The target is the uncharacterized protein AF_1724 from Archaeoglobus fulgidus.

Target sequence: MEEKFRNCILGLAVGDALGMPVEGLSIENIRQLYGEVRDFLPSPYGDLNAGEWTDDTEQMVVLAESILETVYFDPENFAERLKRWFLETNSRRIGPSSTKAISNLMRGVHWTRAGVFSDTCGAAMRVAPIGLVYHFSLNLVERYAEISARVTHTGTAAIGGAVAVAVAIACNVLDFSDEEMLEEVLRRVEAYDNLLAEKIRYANEISDRDVEYAVEKLGNSISSLDVVPMAFYSYFAGKDFEESLIKAVNAGGDADSIAAICGAIKGAKGFAIPERWLEGLKDREFLEELATKLYELHMRIVKLT

Starting nanobody, numbered sequentially along its chain: QVQLQESGGGLVQAGGSLRLSCAASGYIDSSMAMGWYRQAPGKEREFVAAITSGGETHYADSVKGRFTISRDNAKNTVYLQMNSLKPEDTAVYYCAAIYTEGGTHTIYWGQGTQVTVSS

A model of the two together, with the target as the first chain:
């Protein structure tokens, strides 16, 4: 179980760092510049070195530290930590919906009203700690994932995407088969956004097709309607962690979010992360300690209930 | 366009106090926050304190309880009262104004004012 927590957190950061250099590129652009991305690369803009991650991993850390402080998810604490993070971060790769929602929080809008009507994937990309810590109750995972999304996003696909990712992680920690996990994800996501549920189902159905076909059918924009299904496609299409992440990164578009989500779900299943990626990952030891703290929190909660 | 001018920096002994001022001109009504950042030689610029458009104050842990940020909207001026100063507070202090435009945020920086705390 602790290994699954570790591989989920590290897998998210590895995916973020792998996708970072090709964010915004088409499949064709990636092929022309790199052939196939298989390893960390520096940013072409000079803002990040190879193995460095972005706001996806940073916001996941913010959520993790919030629940480590409060034990149970407290949206007020998470909102306060997001404001602090926004003031303190050196990153300029912050999604537009998160930026607007945090601006509302800073103006004094309560977290129940600060979220923006948007379907961008910022809520889904950070949700992994909820799926890990609360995996003993899929209903609680769903509820906390929904509330955590609403702090910044009120679009039904954004909320449904956060639920999908958190539930998939929890199911994988519980050793569900892929079919059992998909059934739980789809049943819950349908209540939020039917199109998202249909695209996640289709992502599984086309898992034998190549990445170019999957991007044509599912999309690769920053929308949860594209990112979350593409992350599920990549999860199903790869036989191991490495193959899934290579497919996710080479999808292009919002590649860092597609790969971060795919890496979290694949890592939660217990797939081993290639050592060369762990050796190159910025702040690996910090992320390992974070995962250990989340595991210890889970064990404390289960012992008390 | 926003223009920011800091004043009030200088040399002070450890345990002393300074008050920084940042006068803002131009388009500031829609700023999300105004605040102070600092940069010591060879280090990255770091957050010190901010006051949000909603009036909330935020502080870095290293200055909490010693520094106080405030705003005078009539003068478009933000202040940083720095008490119980330590040598590790030595840095160039930058006023910042933070805006959200088109789904991205923009930070306007002042030119900076040196604060030196001698032991």
């Amino acid at each position: 179980m602790e290994e699954k927590f570790r591989n989920c957190i590290l897998g998210l950061a590895v995916g973020d760092a792998l996708g970072m250099p090709v964010e915004g590129l088409s499949i064709e652009n990636i092929r022309q510049l790199y052939g196939e991305v298989r390893d960390f690369l520096p940013s072409p803009y000079g803002d990040l070195n190879a193995g460095e991650w972005t706001d996806d991993t940073e916001q996941m850390v913010v959520l993790a530290e919030s629940i480590l402080e409060t034990v149970y998810f407290d949206p007020e604490n998470f909102a306060e930590r997001l404001k602090r993070w926004f003031l303190e971060t050196n990153s300029r790769r912050i999604g537009p919906s998160s930026t607007k929602a945090i601006s509302n929080l800073m103006r004094g809008v309560h977290w129940t009203r600060a979220g923006v009507f948007s379907d961008t994937c910022g809520a889904a990309m950070r949700v992994a700690p909820i799926g890990l810590v609360y995996h003993f109750s899929l209903n609680l995972v769903e509820r906390y994932a929904e509330i955590s999304a609403r702090v910044t996003h009120t679009g039904t696909a954004a909320i449904g995407g956060a639920v999908a990712v958190a539930v998939a992680i929890a199911c994988n920690v519980l050793d569900f088969s892929d079919e059992e996990m998909l059934e739980e994800v789809l049943r819950r996501v349908e209540a939020y956004d039917n199109l998202l549920a249909e695209k996640i189902r289709y992502a599984n159905e086309i898992s034998d097709r190549d990445v170019e076909y999957a991007v044509e059918k599912l999309g690769n924009s920053i929308s949860s309607l594209d990112v979350v299904p593409m992350a599920f496609y990549s999860y199903f299409a790869g036989k191991d962690f490495e193959e899934s992440l290579i497919k996710a990164v080479n999808a292009g578009g919002d590649a860092d979010s597609i790969a971060a989500i795919c890496g979290a779900i694949k890592g939660a299943k217990g797939f081993a992360i290639p050592e060369r990626w762990l050796e190159g990952l910025k702040d690996r030891e910090f992320l390992e300690e974070l995962a250990t703290k989340l595991y210890e929190l889970h064990m404390r909660i289960v012992k008390l209930t | 366009q926003v223009q920011l001018q800091e004043s009030g920096g200088g040399l002070v002994q450890a345990g002393g106090s300074l008050r920084l001022s940042c006068a803002a001109s131009g388009y500031i009504d829609s700023s999300m926050a105004m605040g102070w950042y600092r940069q010591a030689p060879g280090k990255e610029r770091e957050f010190v304190a901010a006051i949000t458009s909603g009036g909330e104050t935020h502080y870095a842990d290293s200055v909490k309880g010693r520094f106080t940020i405030s705003r005078d909207n009539a003068k478009n001026t933000v202040y940083l009262q720095m008490n119980s100063l330590k040598p590790e507070d030595t840095a160039v202090y930058y006023c910042a104004a933070i805006y959200t435009e088109g789904g991205t945020h923009t930070i306007y920086w002042g030119q900076g004012t040196q604060v030196t705390v001698s032991s």

All structures and binding effects described here, however plausible, are computed predictions rather than measurements.

## Step 1: M32->N + G103->Y + I107->D

The binder with M32->N + G103->Y + I107->D is a weaker predicted hit than the starting design, which remains the reference, meaning the best design so far. Originally, binder M32 in CDR1 rests against target F86, S103 and M106. In CDR3, G103 grazes target G95, P96 and T99, while I107 has no lasting contact. The variant cannot be placed reliably on the target. Putting polar asparagine on a largely nonpolar patch is a plausible cause, but the three substitutions cannot be separated.

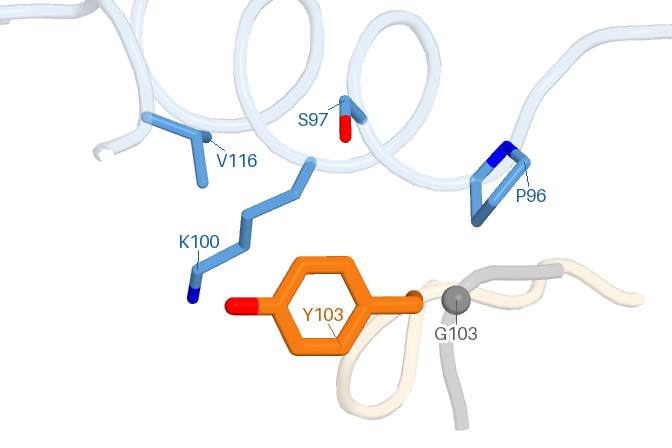
Binder G103->Y, with the old residue in gray, the new side chain in orange, and target P96, S97, K100 and V116 in blue. Throughout, dashed lines are the polar contacts of just the one model drawn; only those that persist from model to model count as bonds in the text.

## Step 2: G54->I + E56->N + H58->F + G103->W

For this binder, G54->I + E56->N + H58->F + G103->W is predicted to hinder binding severely, and the reference stands. Three of these positions lie in CDR2. Binder G54 shares a backbone hydrogen bond with target M106, E56 forms a salt bridge with target K83, and H58 lies against target K83 and L87. No dependable bound arrangement emerges for the variant. Asparagine removes the charge needed for the salt bridge, and bulky replacements for two glycines may strain the loops.

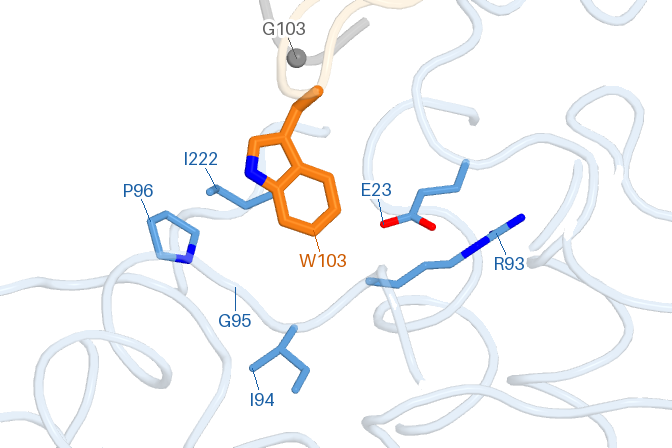
Binder G103->W, with the old binder overlaid on the new pose, beside target E23, R93, I94, G95, P96 and I222.

## Step 3: S30->D + E56->D + I98->M + G103->M

Predicted binding after S30->D + E56->D + I98->M + G103->M is better than that of the reference, so all four substitutions are carried forward. In CDR3, binder M98 settles against target L87, which isoleucine only brushes, and M103 makes firmer contact with target P96. Flexible, nonpolar methionine may fill space left open at both sites.

In CDR1, binder D30 gains a hydrogen bond from its backbone to target R107. Binder D56 keeps the salt bridge to target K83 and stays near the like charge of target E80. No single substitution can be given the credit.

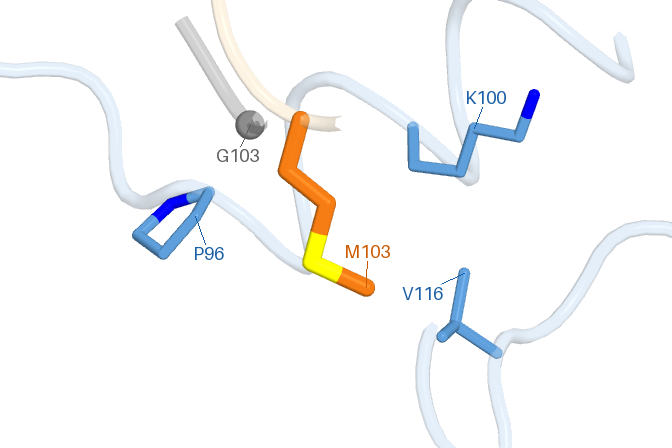
Binder G103->M with target P96, K100 and V116.

## Step 4: D30->F

Predicted affinity for the D30->F variant goes down, and the reference keeps aspartate. Phenylalanine finds no stable partner, and the backbone hydrogen bond to target R107 disappears, although binder M103 gains contact with target K100. A large hydrophobic group with nothing to cover may disturb this part of CDR1.

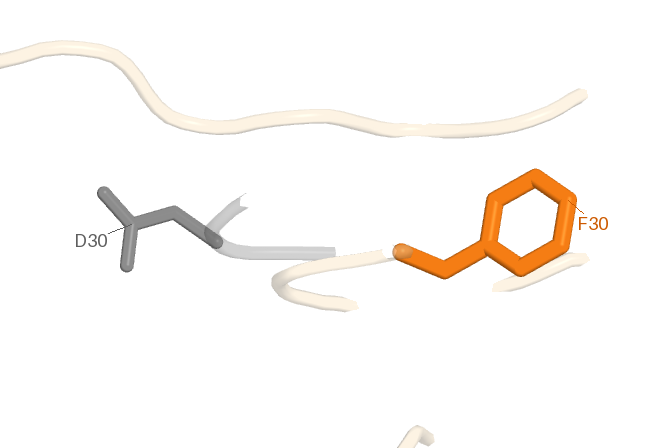
Binder D30->F, with the old binder overlaid on the new pose and no target residue close enough to draw.

## Step 5: S31->Q

The computed effect of S31->Q on binding, judged against the reference, is neutral, so serine stays. Both residues merely skim target R107, which suggests that this CDR1 position lies at the rim of the interface. A hydrogen bond appears between binder H58 and target E80 without evident benefit.

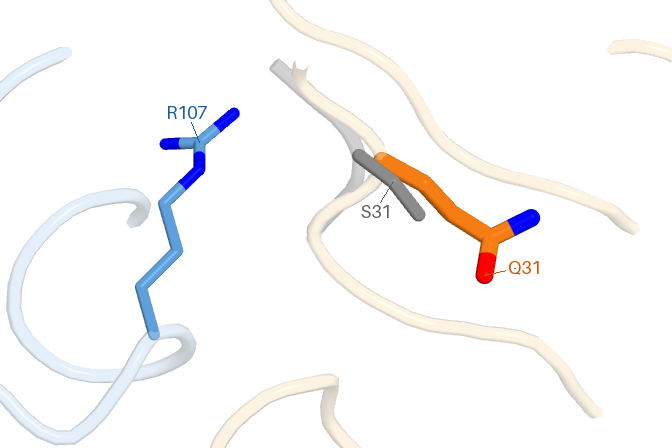
Binder S31->Q with target R107.

## Step 6: D30->L

The binder with D30->L is a far weaker predicted hit than the reference and is set aside. Whereas D30 bonds through its backbone to target R107, the leucine variant has no trustworthy pose, so contacts cannot explain the size of the loss. Together with step 4, this suggests that hydrophobic side chains suit position 30 poorly.

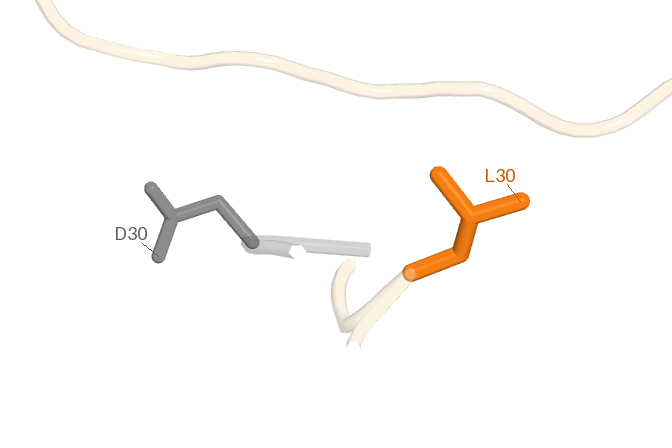
Binder D30->L, with the old binder overlaid on the new pose and no target residue within drawing range.

## Step 7: M32->F

For this binder, M32->F is predicted to help binding, and the variant becomes the reference. Phenylalanine preserves the contacts with target F86, S103 and M106 and also reaches target R107. Elsewhere, binder M103 adds contact with target S97. Because this substitution is made alone, the gain belongs to it. A flat, rigid ring probably covers this helical surface more fully than methionine does.

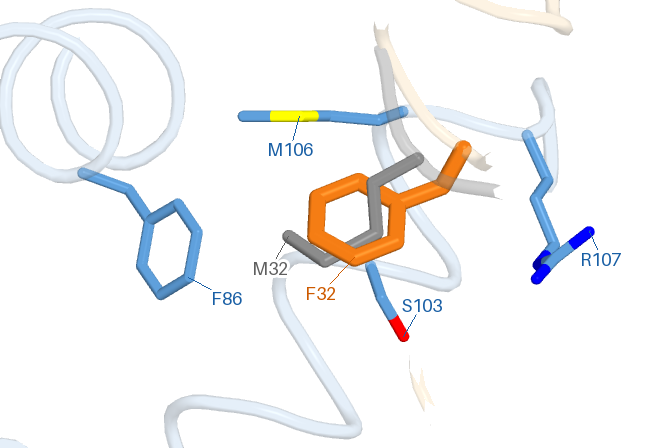
Binder M32->F with target F86, S103, M106 and R107.

## Step 8: S31->E + H58->F

Modelled binding after S31->E + H58->F is on par with that of the reference, and neither substitution is kept. Binder E31 still only grazes target R107, despite their opposite charges. In the reference, H58 hydrogen-bonds to target E80 and lies against target K83 and L87. Phenylalanine gives up that bond but touches all three residues plus target R84, to which the backbone of binder Y59 also bonds. Broader packing may offset the lost polar interaction.

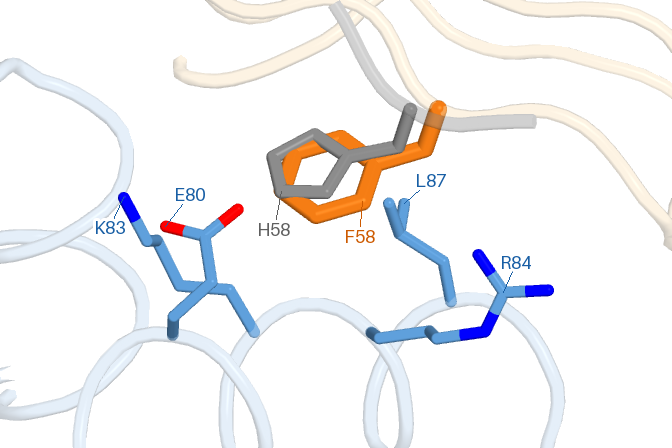
Binder H58->F with target E80, K83, R84 and L87.

## Step 9: S31->Y + G102->Y

Predicted affinity for the S31->Y + G102->Y variant goes down, leaving the reference unchanged. Binder Y31 remains marginal to target R107, and Y102 in CDR3 loses glycine's faint contact with target K100. Binder M103 also leaves target S97, although T100 gains a hydrogen bond to target S103. Neither ring adds useful packing, and CDR3 may need the flexibility of glycine, but the two effects are not isolated.

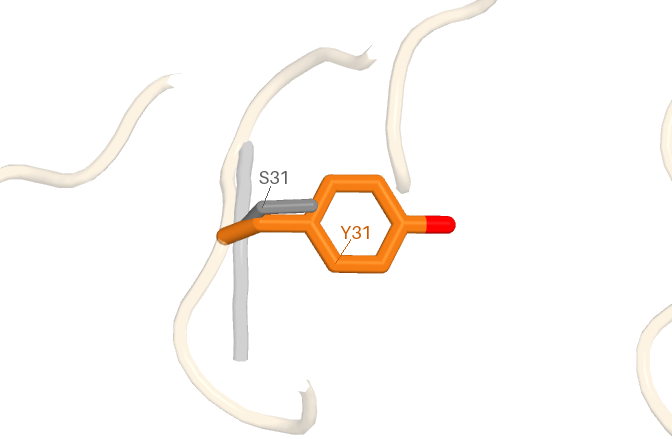
Binder S31->Y, with no target residue near enough to show.

## Step 10: H58->Y + H105->Y

The predicted effect of H58->Y + H105->Y on binding is a large improvement over the reference, and both substitutions are carried forward. Binder Y58 spreads across target E80, K83, R84 and L87, as phenylalanine does in step 8, while also hydrogen-bonding to E80 and K83. In CDR3, Y105 retains histidine's contacts with target F86 and T99.

Elsewhere, the backbone of binder Y59 bonds to target R84, binder T100 gains packing and a hydrogen bond with target S103, and binder D30 loses its bond to target R107. Tyrosine's combination of ring and hydroxyl at position 58 is an attractive explanation, but Y105 may contribute too.

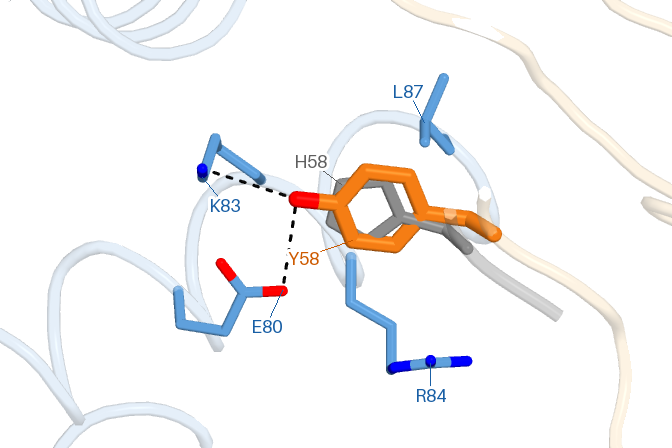
Binder H58->Y with target E80, K83, R84 and L87.

## Step 11: I107->L

The binder with I107->L is predicted to be a hit comparable to the reference, which keeps isoleucine. This CDR3 position goes from having no persistent contact to lightly brushing target R92. Moving the branch of a side chain so far from the main interface apparently matters little.

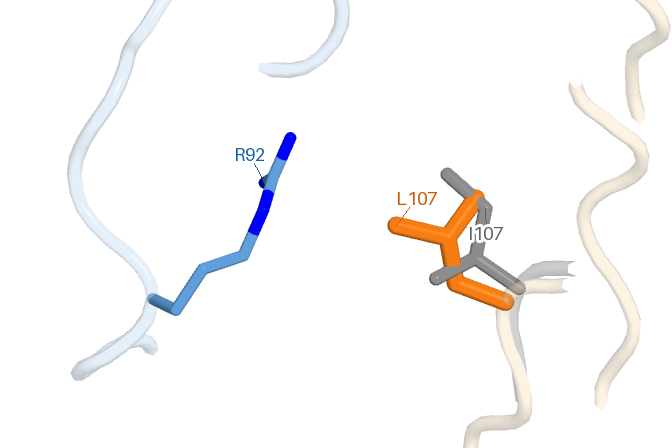
Binder I107->L with target R92.

## Step 12: I107->E

For this binder, I107->E is computed to be binding-neutral and is not adopted. Glutamate, like isoleucine, has no regular partner on the target. Elsewhere, binder D30 regains its backbone bond to target R107, binder K64 approaches the like charge of target R84, and binder M103 loses target V116. These shifts either cancel or count for little.

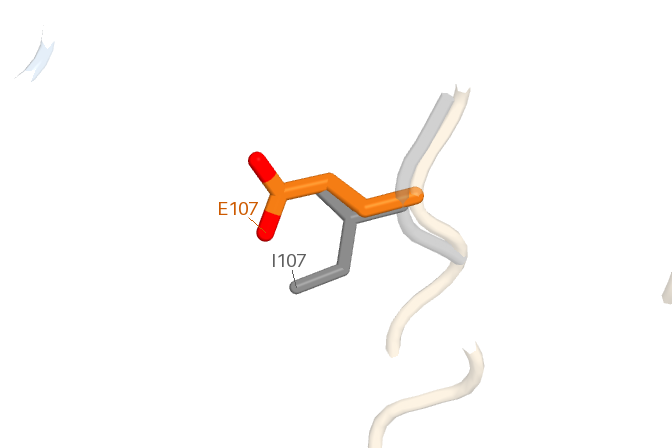
Binder I107->E, with no target residue close enough to draw.

## Step 13: M103->H

Predicted binding after M103->H is worse than that of the reference, so methionine stays. Binder M103 stretches across target P96, S97, K100 and V116, whereas histidine makes only glancing contact with P96. Binder T100 also loses its packing against target S103. The stiffer, more polar ring seems unable to follow a surface that methionine's flexible chain fits.

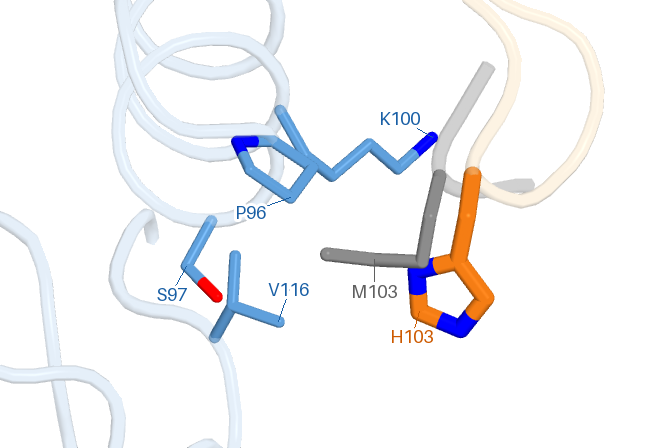
Binder M103->H with target P96, S97, K100 and V116.

## Step 14: F32->Y

Predicted affinity for the F32->Y variant goes down sharply, and phenylalanine is retained. Tyrosine touches the same target residues, F86, S103, M106 and R107, so the local contacts do not explain the drop. Farther away, binder Y59 loses its bond to target R84 and binder M103 loses target S97 and K100, while D30 recovers its bond to target R107. The added hydroxyl may be costly to bury, or may nudge the whole binder out of position.

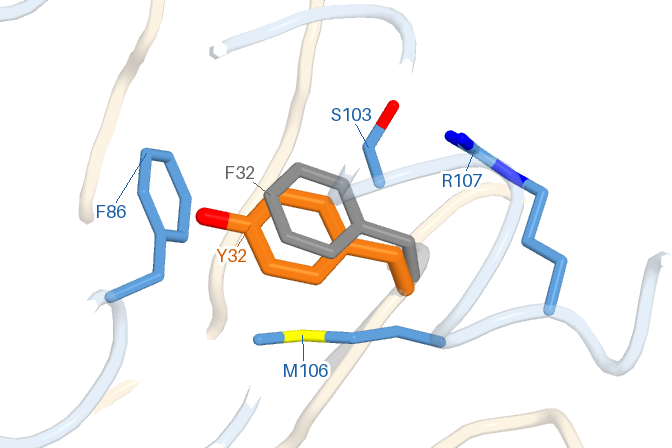
Binder F32->Y with target F86, S103, M106 and R107.

## The resulting design

The best design of the series comes from step 10 and is predicted to bind far better than the start. It carries S30->D + M32->F + E56->D + H58->Y + I98->M + G103->M + H105->Y.

Final sequence: QVQLQESGGGLVQAGGSLRLSCAASGYIDDSFAMGWYRQAPGKEREFVAAITSGGDTYYADSVKGRFTISRDNAKNTVYLQMNSLKPEDTAVYYCAAMYTEGMTYTIYWGQGTQVTVSS

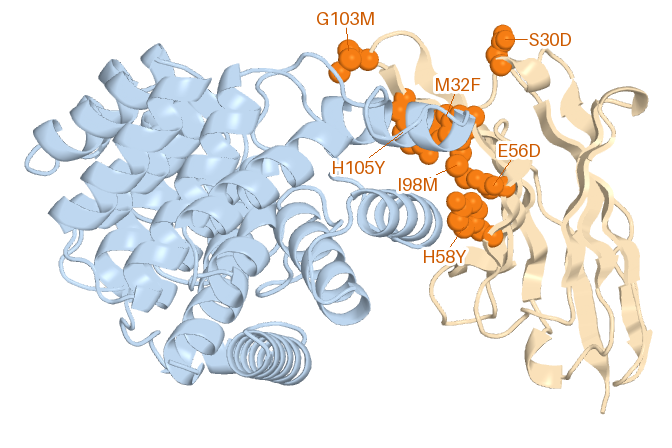
The final complex, with the target in pale blue, the binder in pale orange and the side chains that differ from the start as orange spheres.

## What this target wants

The predictions favor a binder that covers the nonpolar parts of the target's helices and offers polar partners to the charges beside them. Single substitutions give the clearest support to phenylalanine at binder position 32, against target F86 and M106, and to flexible methionine at 103, across target P96 and V116. Tyrosine at 58 appears to suit target E80, K83, R84 and L87, although its gain is shared with Y105. Likewise, acidic D56 opposite target K83 and M98 against target L87 are supported only as part of a group.

Unchanged binder residues complete the modelled interface. Y37, F47 and A50 gather around target L87, T52 and G54 bond to the backbone of target M106, and E44, Y59 and T100 bond to target N90, R84 and S103, respectively.

The predictions disfavor tyrosine at binder position 32, histidine at 103, and hydrophobic replacements for aspartate at 30. Bulky residues in place of binder G54 or G102 also warrant caution, though they occur only in combinations. At the peripheral positions 31 and 107, the single substitutions tried bring no predicted gain.